Designing a minibinder against a Bradyrhizobium invasion associated locus B family protein

A phenylalanine stands out on this target, a Bradyrhizobium protein of the invasion associated locus B family. It sits on a strand near the start of the chain, and the second and third helices of a 93-residue minibinder both rest against it.

Target sequence: MKDITYGDWRKLCFKPGGSKTLCRTSITGTFTTGQVAVRVDIVEREGDPTARLQVFSPVGMYLPKPAKLTIDQGEPHSVPYTWCLTNACIAGTVADPKMVKEMDSGRTLRLEFVDSNLLLLTTSLPLAQFASIHKGAPAQTLEQDIDE

Starting binder: GKEERIRELVRQARRARRMLEGLREMIEEYKDEEVQFWNLVMSHIDFLMEFKEKLKELKRLAKESEDEELKRAIDELSDVFYKIFDLIDKVLQ

Co-folded model of the target and the binder:
Amino acid sequence: MKDITYGDWRKLCFKPGGSKTLCRTSITGTFTTGQVAVRVDIVEREGDPTARLQVFSPVGMYLPKPAKLTIDQGEPHSVPYTWCLTNACIAGTVADPKMVKEMDSGRTLRLEFVDSNLLLLTTSLPLAQFASIHKGAPAQTLEQDIDE
Amino acid sequence: GKEERIRELVRQARRARRMLEGLREMIEEYKDEEVQFWNLVMSHIDFLMEFKEKLKELKRLAKESEDEELKRAIDELSDVFYKIFDLIDKVLQ
């Protein structure tokens, strides 16, 4: 995949009620047009040790072939697609503690997709910021307002 | 004029309410499907954050206008917006 620029890792949290918080640590890659090309999310719920991985790809993927995620020289992780929206396809799987540790200590996360013409598309994104952003305070938390 | 702007805001609020009701219905449909639920909620968190700020501004404008149709439209919009929160909170427990 050509000409993708990745932004910074960013953590956003969502506290819909008051009991539990859901957090998303993510990085977005964009085409030169400004359109989103790729996004990688690690999603965690307060009190749940199991995280989830979500990967957003461009549309036009060959869905029977899962996305592959490899951190540095580690074992590839299979990430099956769940659905496609108007502008993106979404793949997701459980992010076990081993994968998250690989991301915390890794330098590069590589994604491989197969498109509808059965061509292999690859992109790589940086992990240098992931550990500090993932462990740190969120950039923003969405919650209900208390009445004025 | 001012009256035309208020009627445009009412139309915008009603369109936004229909969009949010659609989102609420999708979340309700997939609330027991863990993968789809997570995908759906987390793909919309940025939108919900931005929408909350827009809703605050709309509430301020409705209060200042003292227009009853605008106030009702914004109240209805706010109700659907926060029903989405309540639905998600129930799933998260």

A model that predicts structures supplies every pose and outcome here, and none has been measured. The phenylalanine is target F14. Each mutant carries one or more swaps in the binder and is compared with the current lead, initially the starting design.

Mutant 1. S43I/I45L changes two residues in helix 2, where S43 touches target F56 and I45 lies against target F14 and R24. The pair outperforms the start in silico and becomes the current lead. L45 keeps the same partners, while I43 reaches target L85 and I90 as well as F56. Covering that hydrophobic patch with a larger, nonpolar side chain plausibly helps, though neither swap is tested alone.

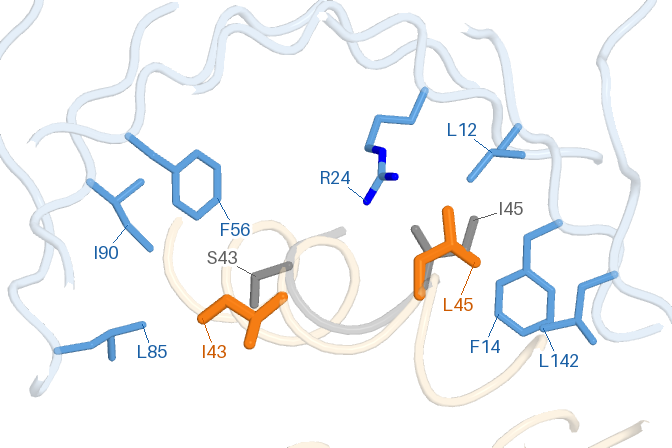
S43I/I45L near target F14, R24, F56, L85 and I90, with old side chains in gray, new ones in orange and target residues in blue. Dashes in these pictures mark polar contacts in a single prediction; the description keeps to bonds found in a majority of the models.

Mutant 2. Q36E alters a helix 2 glutamine that rests on target W83. In silico it underperforms badly, and the model cannot place the binder with confidence. Glutamate has nearly the shape of glutamine, so the likely problem is a negative charge beside the tryptophan ring.

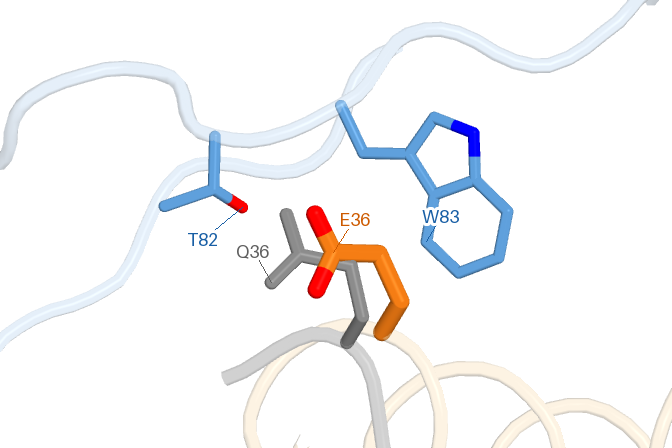
Q36E beside target T82 and W83.

Mutant 3. L48I replaces a helix 2 leucine that only grazes target L142. This mutant underperforms the current lead in silico. I48 makes fuller contact with L142, but binder W38, M42 and M49 each give up an interaction. Isoleucine branches close to the backbone and may nudge the helix out of position, so a local gain need not improve the whole interface.

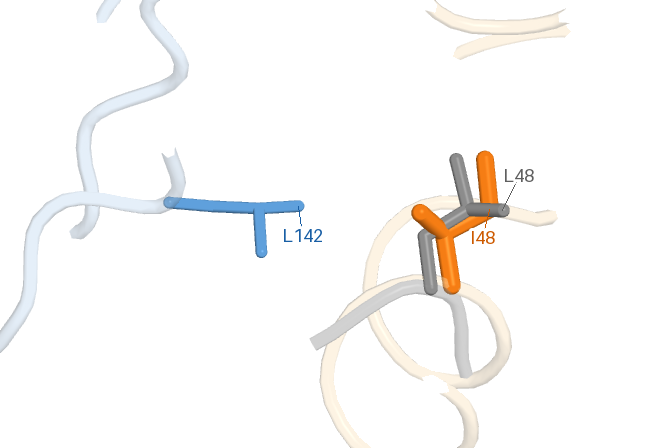
L48I next to target L142.

Mutant 4. F85M/L92F moves to helix 3. F85 lies across target F14, P16 and L142 through Q144, and L92 meets target P16, L22 and R45. The result is severe underperformance in silico, with no reliable pose. Removing a ring at 85 could leave a gap, and adding one at 92 could cause crowding, but this mutant cannot separate the two.

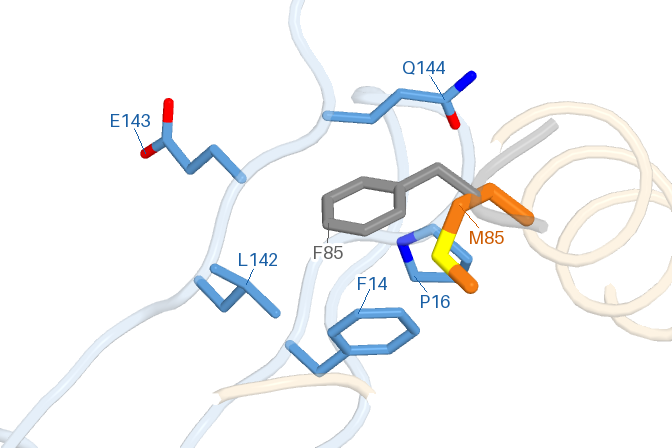
F85M with target F14, P16, L142, E143 and Q144.

Mutant 5. M42D/D46Y targets the middle of helix 2. M42 nestles among target L22, R24, V43 and Q54, and D46 forms a salt bridge with target R24. The mutant underperforms by a wide margin in silico, and its placement is uncertain. A short, charged aspartate is probably a poor filler for methionine's largely nonpolar space, although the bulky tyrosine could also be responsible.

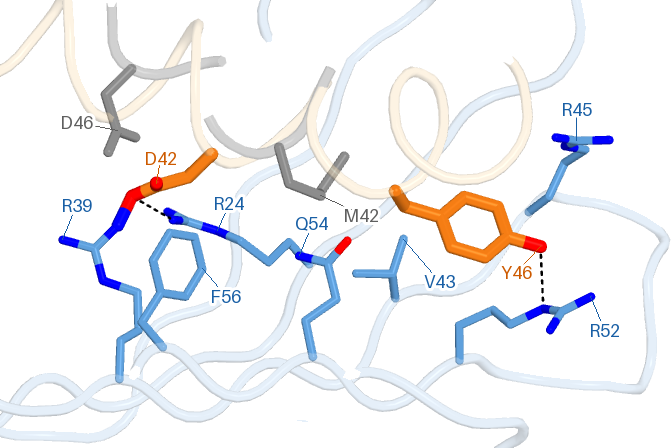
M42D/D46Y among target R24, R39, V43, Q54 and F56.

Mutant 6. K56Y/D89N changes one residue on each contacting helix. K56 lies at the edge of reach of target D145, while D89 touches target P16 and G17 and hydrogen-bonds to target S19. In silico, the pair strongly underperforms. Yet Y56 now hydrogen-bonds to D145, and N89 keeps the aspartate's partners. The contacts do not explain the drop, though both swaps remove a charge.

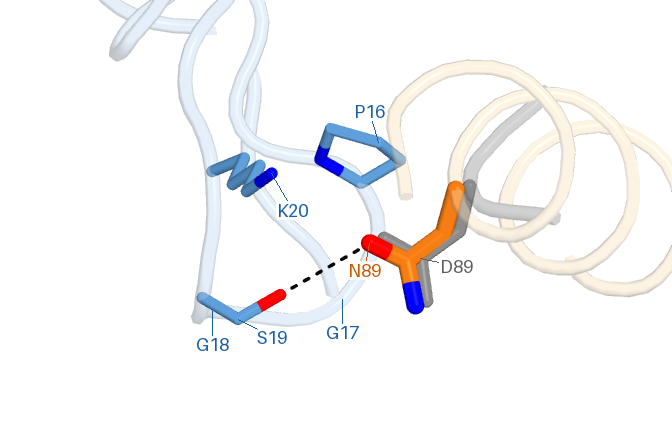
D89N at the target loop running from P16 to K20.

Mutant 7. M49L swaps a helix 2 methionine that spans target L12, Q140, T141 and L142. It underperforms in silico. L49 still meets both leucines but loses Q140 and T141, which suggests that methionine's length and flexibility matter here along with its hydrophobicity.

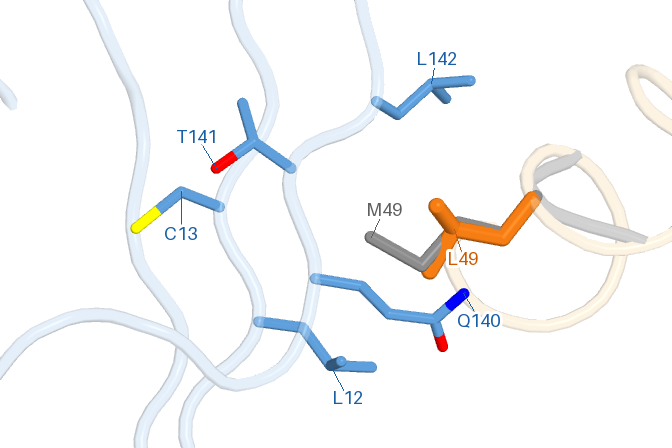
M49L between target L12 and the Q140 to L142 stretch.

Mutant 8. L45K/Q93F alters L45, which sits on target F14 and R24, and the terminal Q93, which brushes target S19 and K20. The mutant heavily underperforms in silico and yields no trustworthy complex. Lysine would put a positive charge in a nonpolar spot beside an arginine, making it the likelier cause, but Q93F is not ruled out.

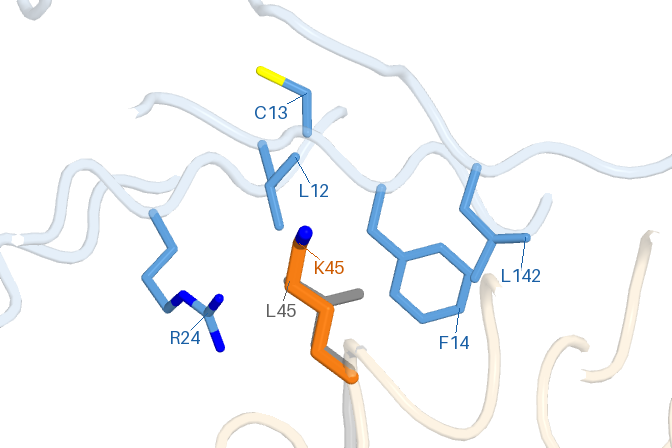
L45K, overlaid on the current lead's pose, near target L12, F14, R24 and L142.

Mutant 9. L48E/Q93A changes two residues with only glancing contacts, L48 to target L142 and Q93 to target S19 and K20. Underperformance in silico is large, and the model settles on no clear pose. Such light contacts say little about why. One possibility is that L48 supports the binder's own helical packing, which a glutamate would disturb.

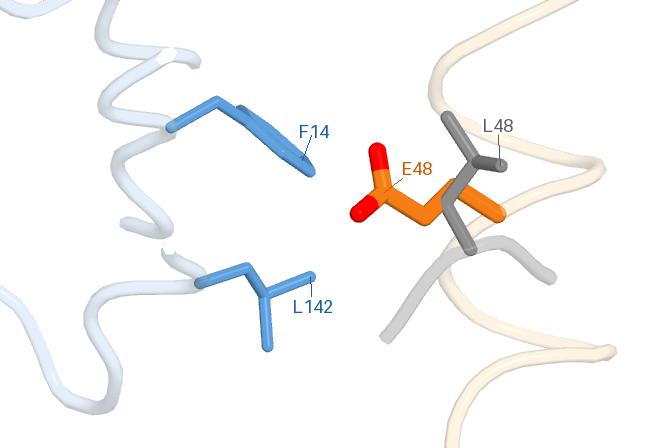
L48E near target F14 and L142.

Mutant 10. V35P/K56R works on both ends of the helix 2 contact face, where V35 touches target T82 and K56 just reaches target D145. This pair underperforms sharply in silico, leaving the binder's position unresolved. Arginine preserves the charge, whereas proline lacks a backbone NH and can distort a helix. Proline is thus a reasonable suspect, though an unproven one.

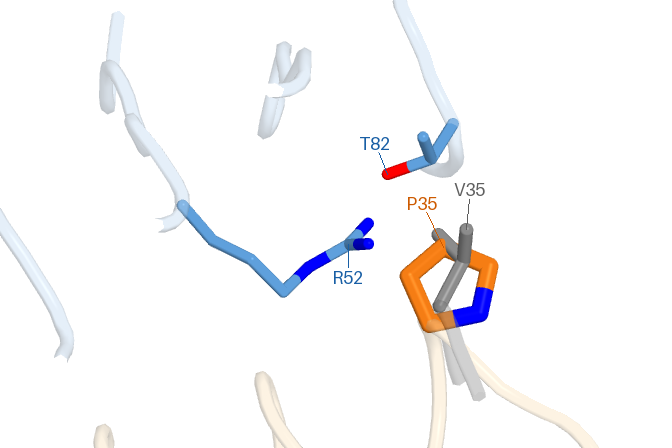
V35P beside target R52 and T82.

Mutant 11. L45F/I88L changes two residues that share target F14, with L45 also touching target R24 and I88 touching target P16. In silico the mutant underperforms greatly. F45 spreads onto target L12 and C13, but L88 loses P16, and the backbone of binder M42 loses its hydrogen bond to R24. The ring may be too large for this space, or leucine the wrong shape at 88.

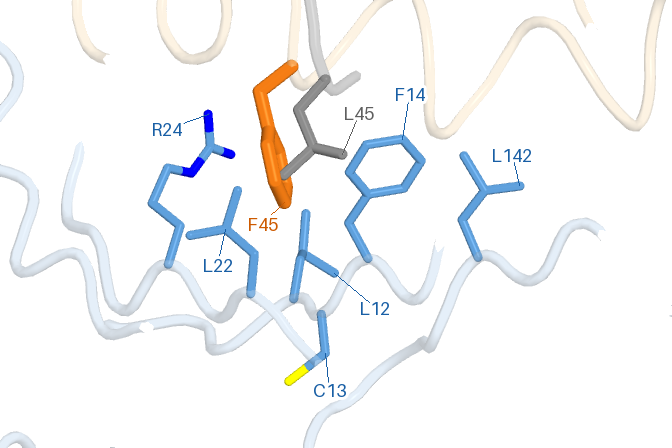
L45F among target L12, C13, F14, L22, R24 and L142.

Mutant 12. W38I/D46P replaces the helix 2 tryptophan that covers target L22, V43, R45 and R52, together with the aspartate paired to target R24. The mutant roughly matches the current lead in silico and is not kept. I38 makes only faint contact, and P46 rests against R24 without a salt bridge. Neither the tryptophan nor the bridge appears indispensable, although new contacts from binder N39, M42 and L45 may offset their loss.

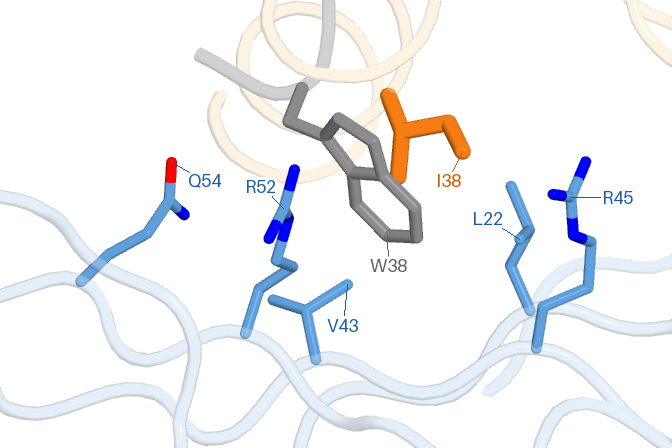
W38I facing target L22, V43, R45, R52 and Q54.

Mutant 13. W38Y changes that tryptophan alone, at its seat against target L22, V43, R45 and R52. It outperforms in silico and takes over as the current lead. Y38 retains L22 and R52 and hydrogen-bonds to R45, while binder V35, N39 and L45 pick up contacts. A smaller ring with a polar tip seems well suited to a patch that mixes leucine with arginines.

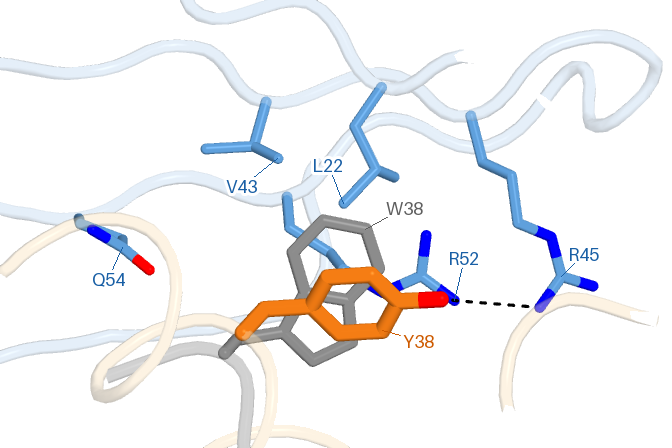
W38Y with target L22, V43, R45, R52 and Q54.

Mutant 14. F85M now appears by itself, removing the ring that bridges target F14 and P16 to target L142, E143 and Q144. It underperforms drastically in silico. M85 holds on to F14 and P16 but loses the whole L142 to Q144 stretch. A broad, rigid ring apparently joins these two parts of the target in a way methionine cannot, so this swap could be enough to account for mutant 4.

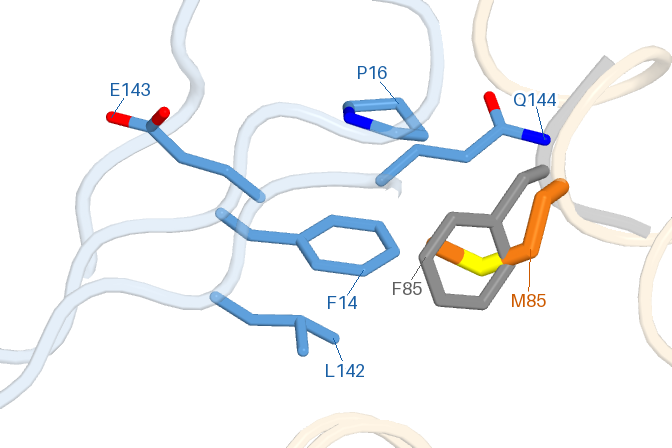
F85M between target F14 and P16 and the L142 to Q144 segment.

Mutant 15. Y38W/Y82L replaces Y38, which touches target L22 and R52 and hydrogen-bonds to target R45, and the helix 3 residue Y82, which leans on target Q144. The combination underperforms in silico. W38 meets L22 and R45 without the hydrogen bond, L82 adds target I146, and binder N39 loses its hydrogen bonds to target Q54. The direction agrees with mutant 13, so Y82L need not be the cause.

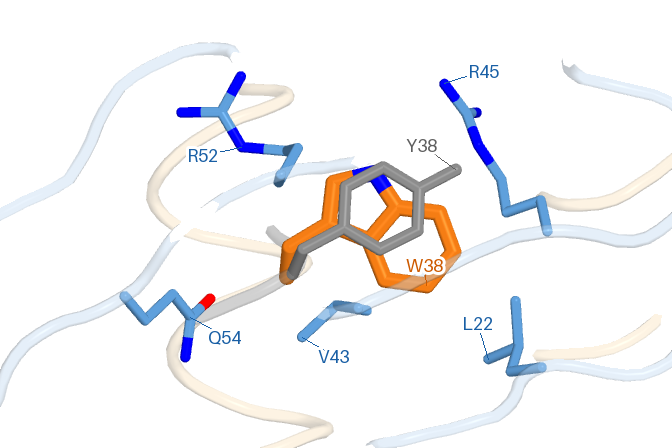
Y38W near target L22, V43, R45, R52 and Q54.

Mutant 16. N39L/I88V changes a helix 2 asparagine that hydrogen-bonds to target Q54, T82 and W83, and shortens the isoleucine lying on target F14 and P16. In silico this mutant outperforms the current lead and replaces it. L39 gives up the hydrogen bonds and sits against target Q54 and I90, while V88 keeps both partners. Hydrogen bonds must repay the cost of shedding water, so nonpolar packing may serve better here, but the credit belongs to the pair.

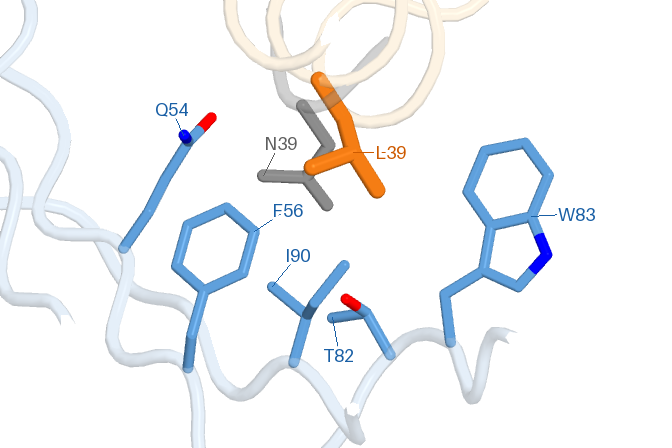
N39L among target Q54, F56, T82, W83 and I90.

Mutant 17. F85E/V88M alters two helix 3 residues resting on target F14 and P16, with F85 also reaching target L142 through Q144. The mutant underperforms severely in silico, and no dependable pose emerges. Glutamate removes the ring and brings a negative charge toward target E143. That fits the earlier swaps at 85, while the effect of M88 remains unknown.

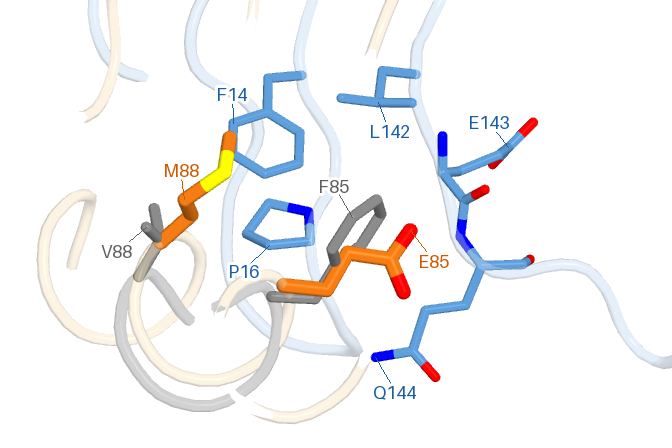
F85E/V88M, overlaid on the current lead's pose, with target F14, P16 and L142 to Q144.

Mutant 18. Y38W is tried alone in the current lead, where Y38 touches target L22 and R52 but no longer hydrogen-bonds to target R45. It performs about equally in silico and is not adopted. W38 contacts L22 and R45. Tyrosine's earlier advantage therefore seems to depend on its surroundings, perhaps on whether that hydrogen bond forms.

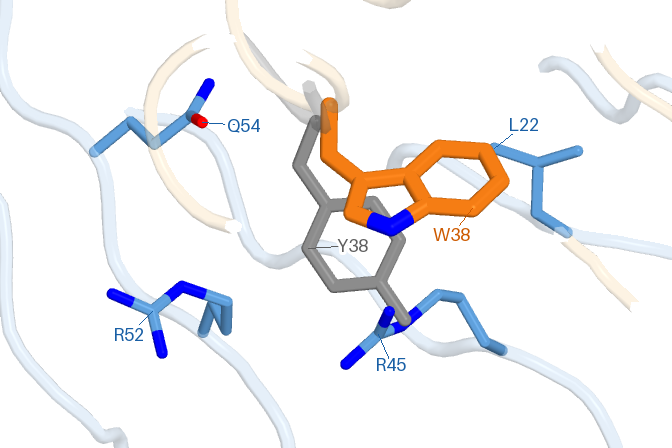
Y38W beside target L22, R45, R52 and Q54.

The best design overall is mutant 16, which carries W38Y/N39L/S43I/I45L/I88V. It far outperforms the start in silico, and its interface is predicted with confidence.

Final binder: GKEERIRELVRQARRARRMLEGLREMIEEYKDEEVQFYLLVMIHLDFLMEFKEKLKELKRLAKESEDEELKRAIDELSDVFYKIFDLVDKVLQ

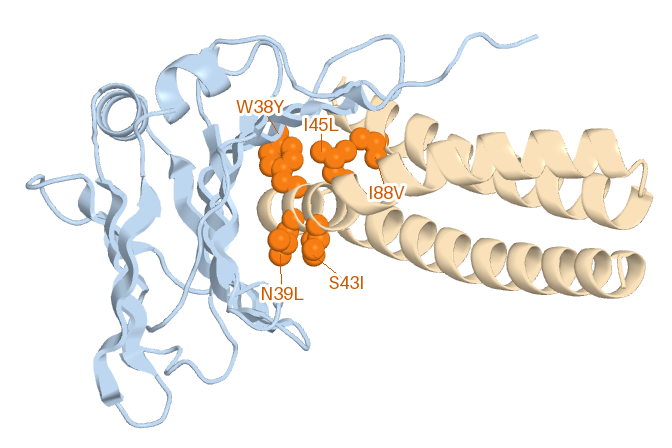
The final complex, with the target in pale blue, the binder in pale orange and side chains that differ from the start as orange spheres.

The predictions favor a mostly nonpolar face on helices 2 and 3, fitted around target F14. The clearest preference is for phenylalanine at binder position 85, linking target F14 and P16 to the L142 to Q144 stretch. Single swaps also favor methionine at 49 for its reach to target Q140 and T141, leucine at 48 beside target L142, and neutral glutamine over glutamate at 36. At 38, facing target L22 and the nearby arginines, tyrosine does as well as tryptophan or better.

Evidence from paired swaps is less direct. It favors aliphatic side chains at binder positions 39 and 43, near target I90 and F56, with leucine at 45 and valine at 88 against target F14. It also supports keeping M42 and L92 against target L22. Around this core, binder D46 pairs with target R24, K52 and K56 with target D145, and D89 with target S19, though the D46 bridge appears replaceable.

The predictions argue against losing the ring at 85, placing charges at 42, 45, 48 or 85, or adding aromatic bulk at 45 or 92, with the caution that most of those changes come in pairs. Above all, they favor side chains that fit their space without dislodging their neighbors' contacts.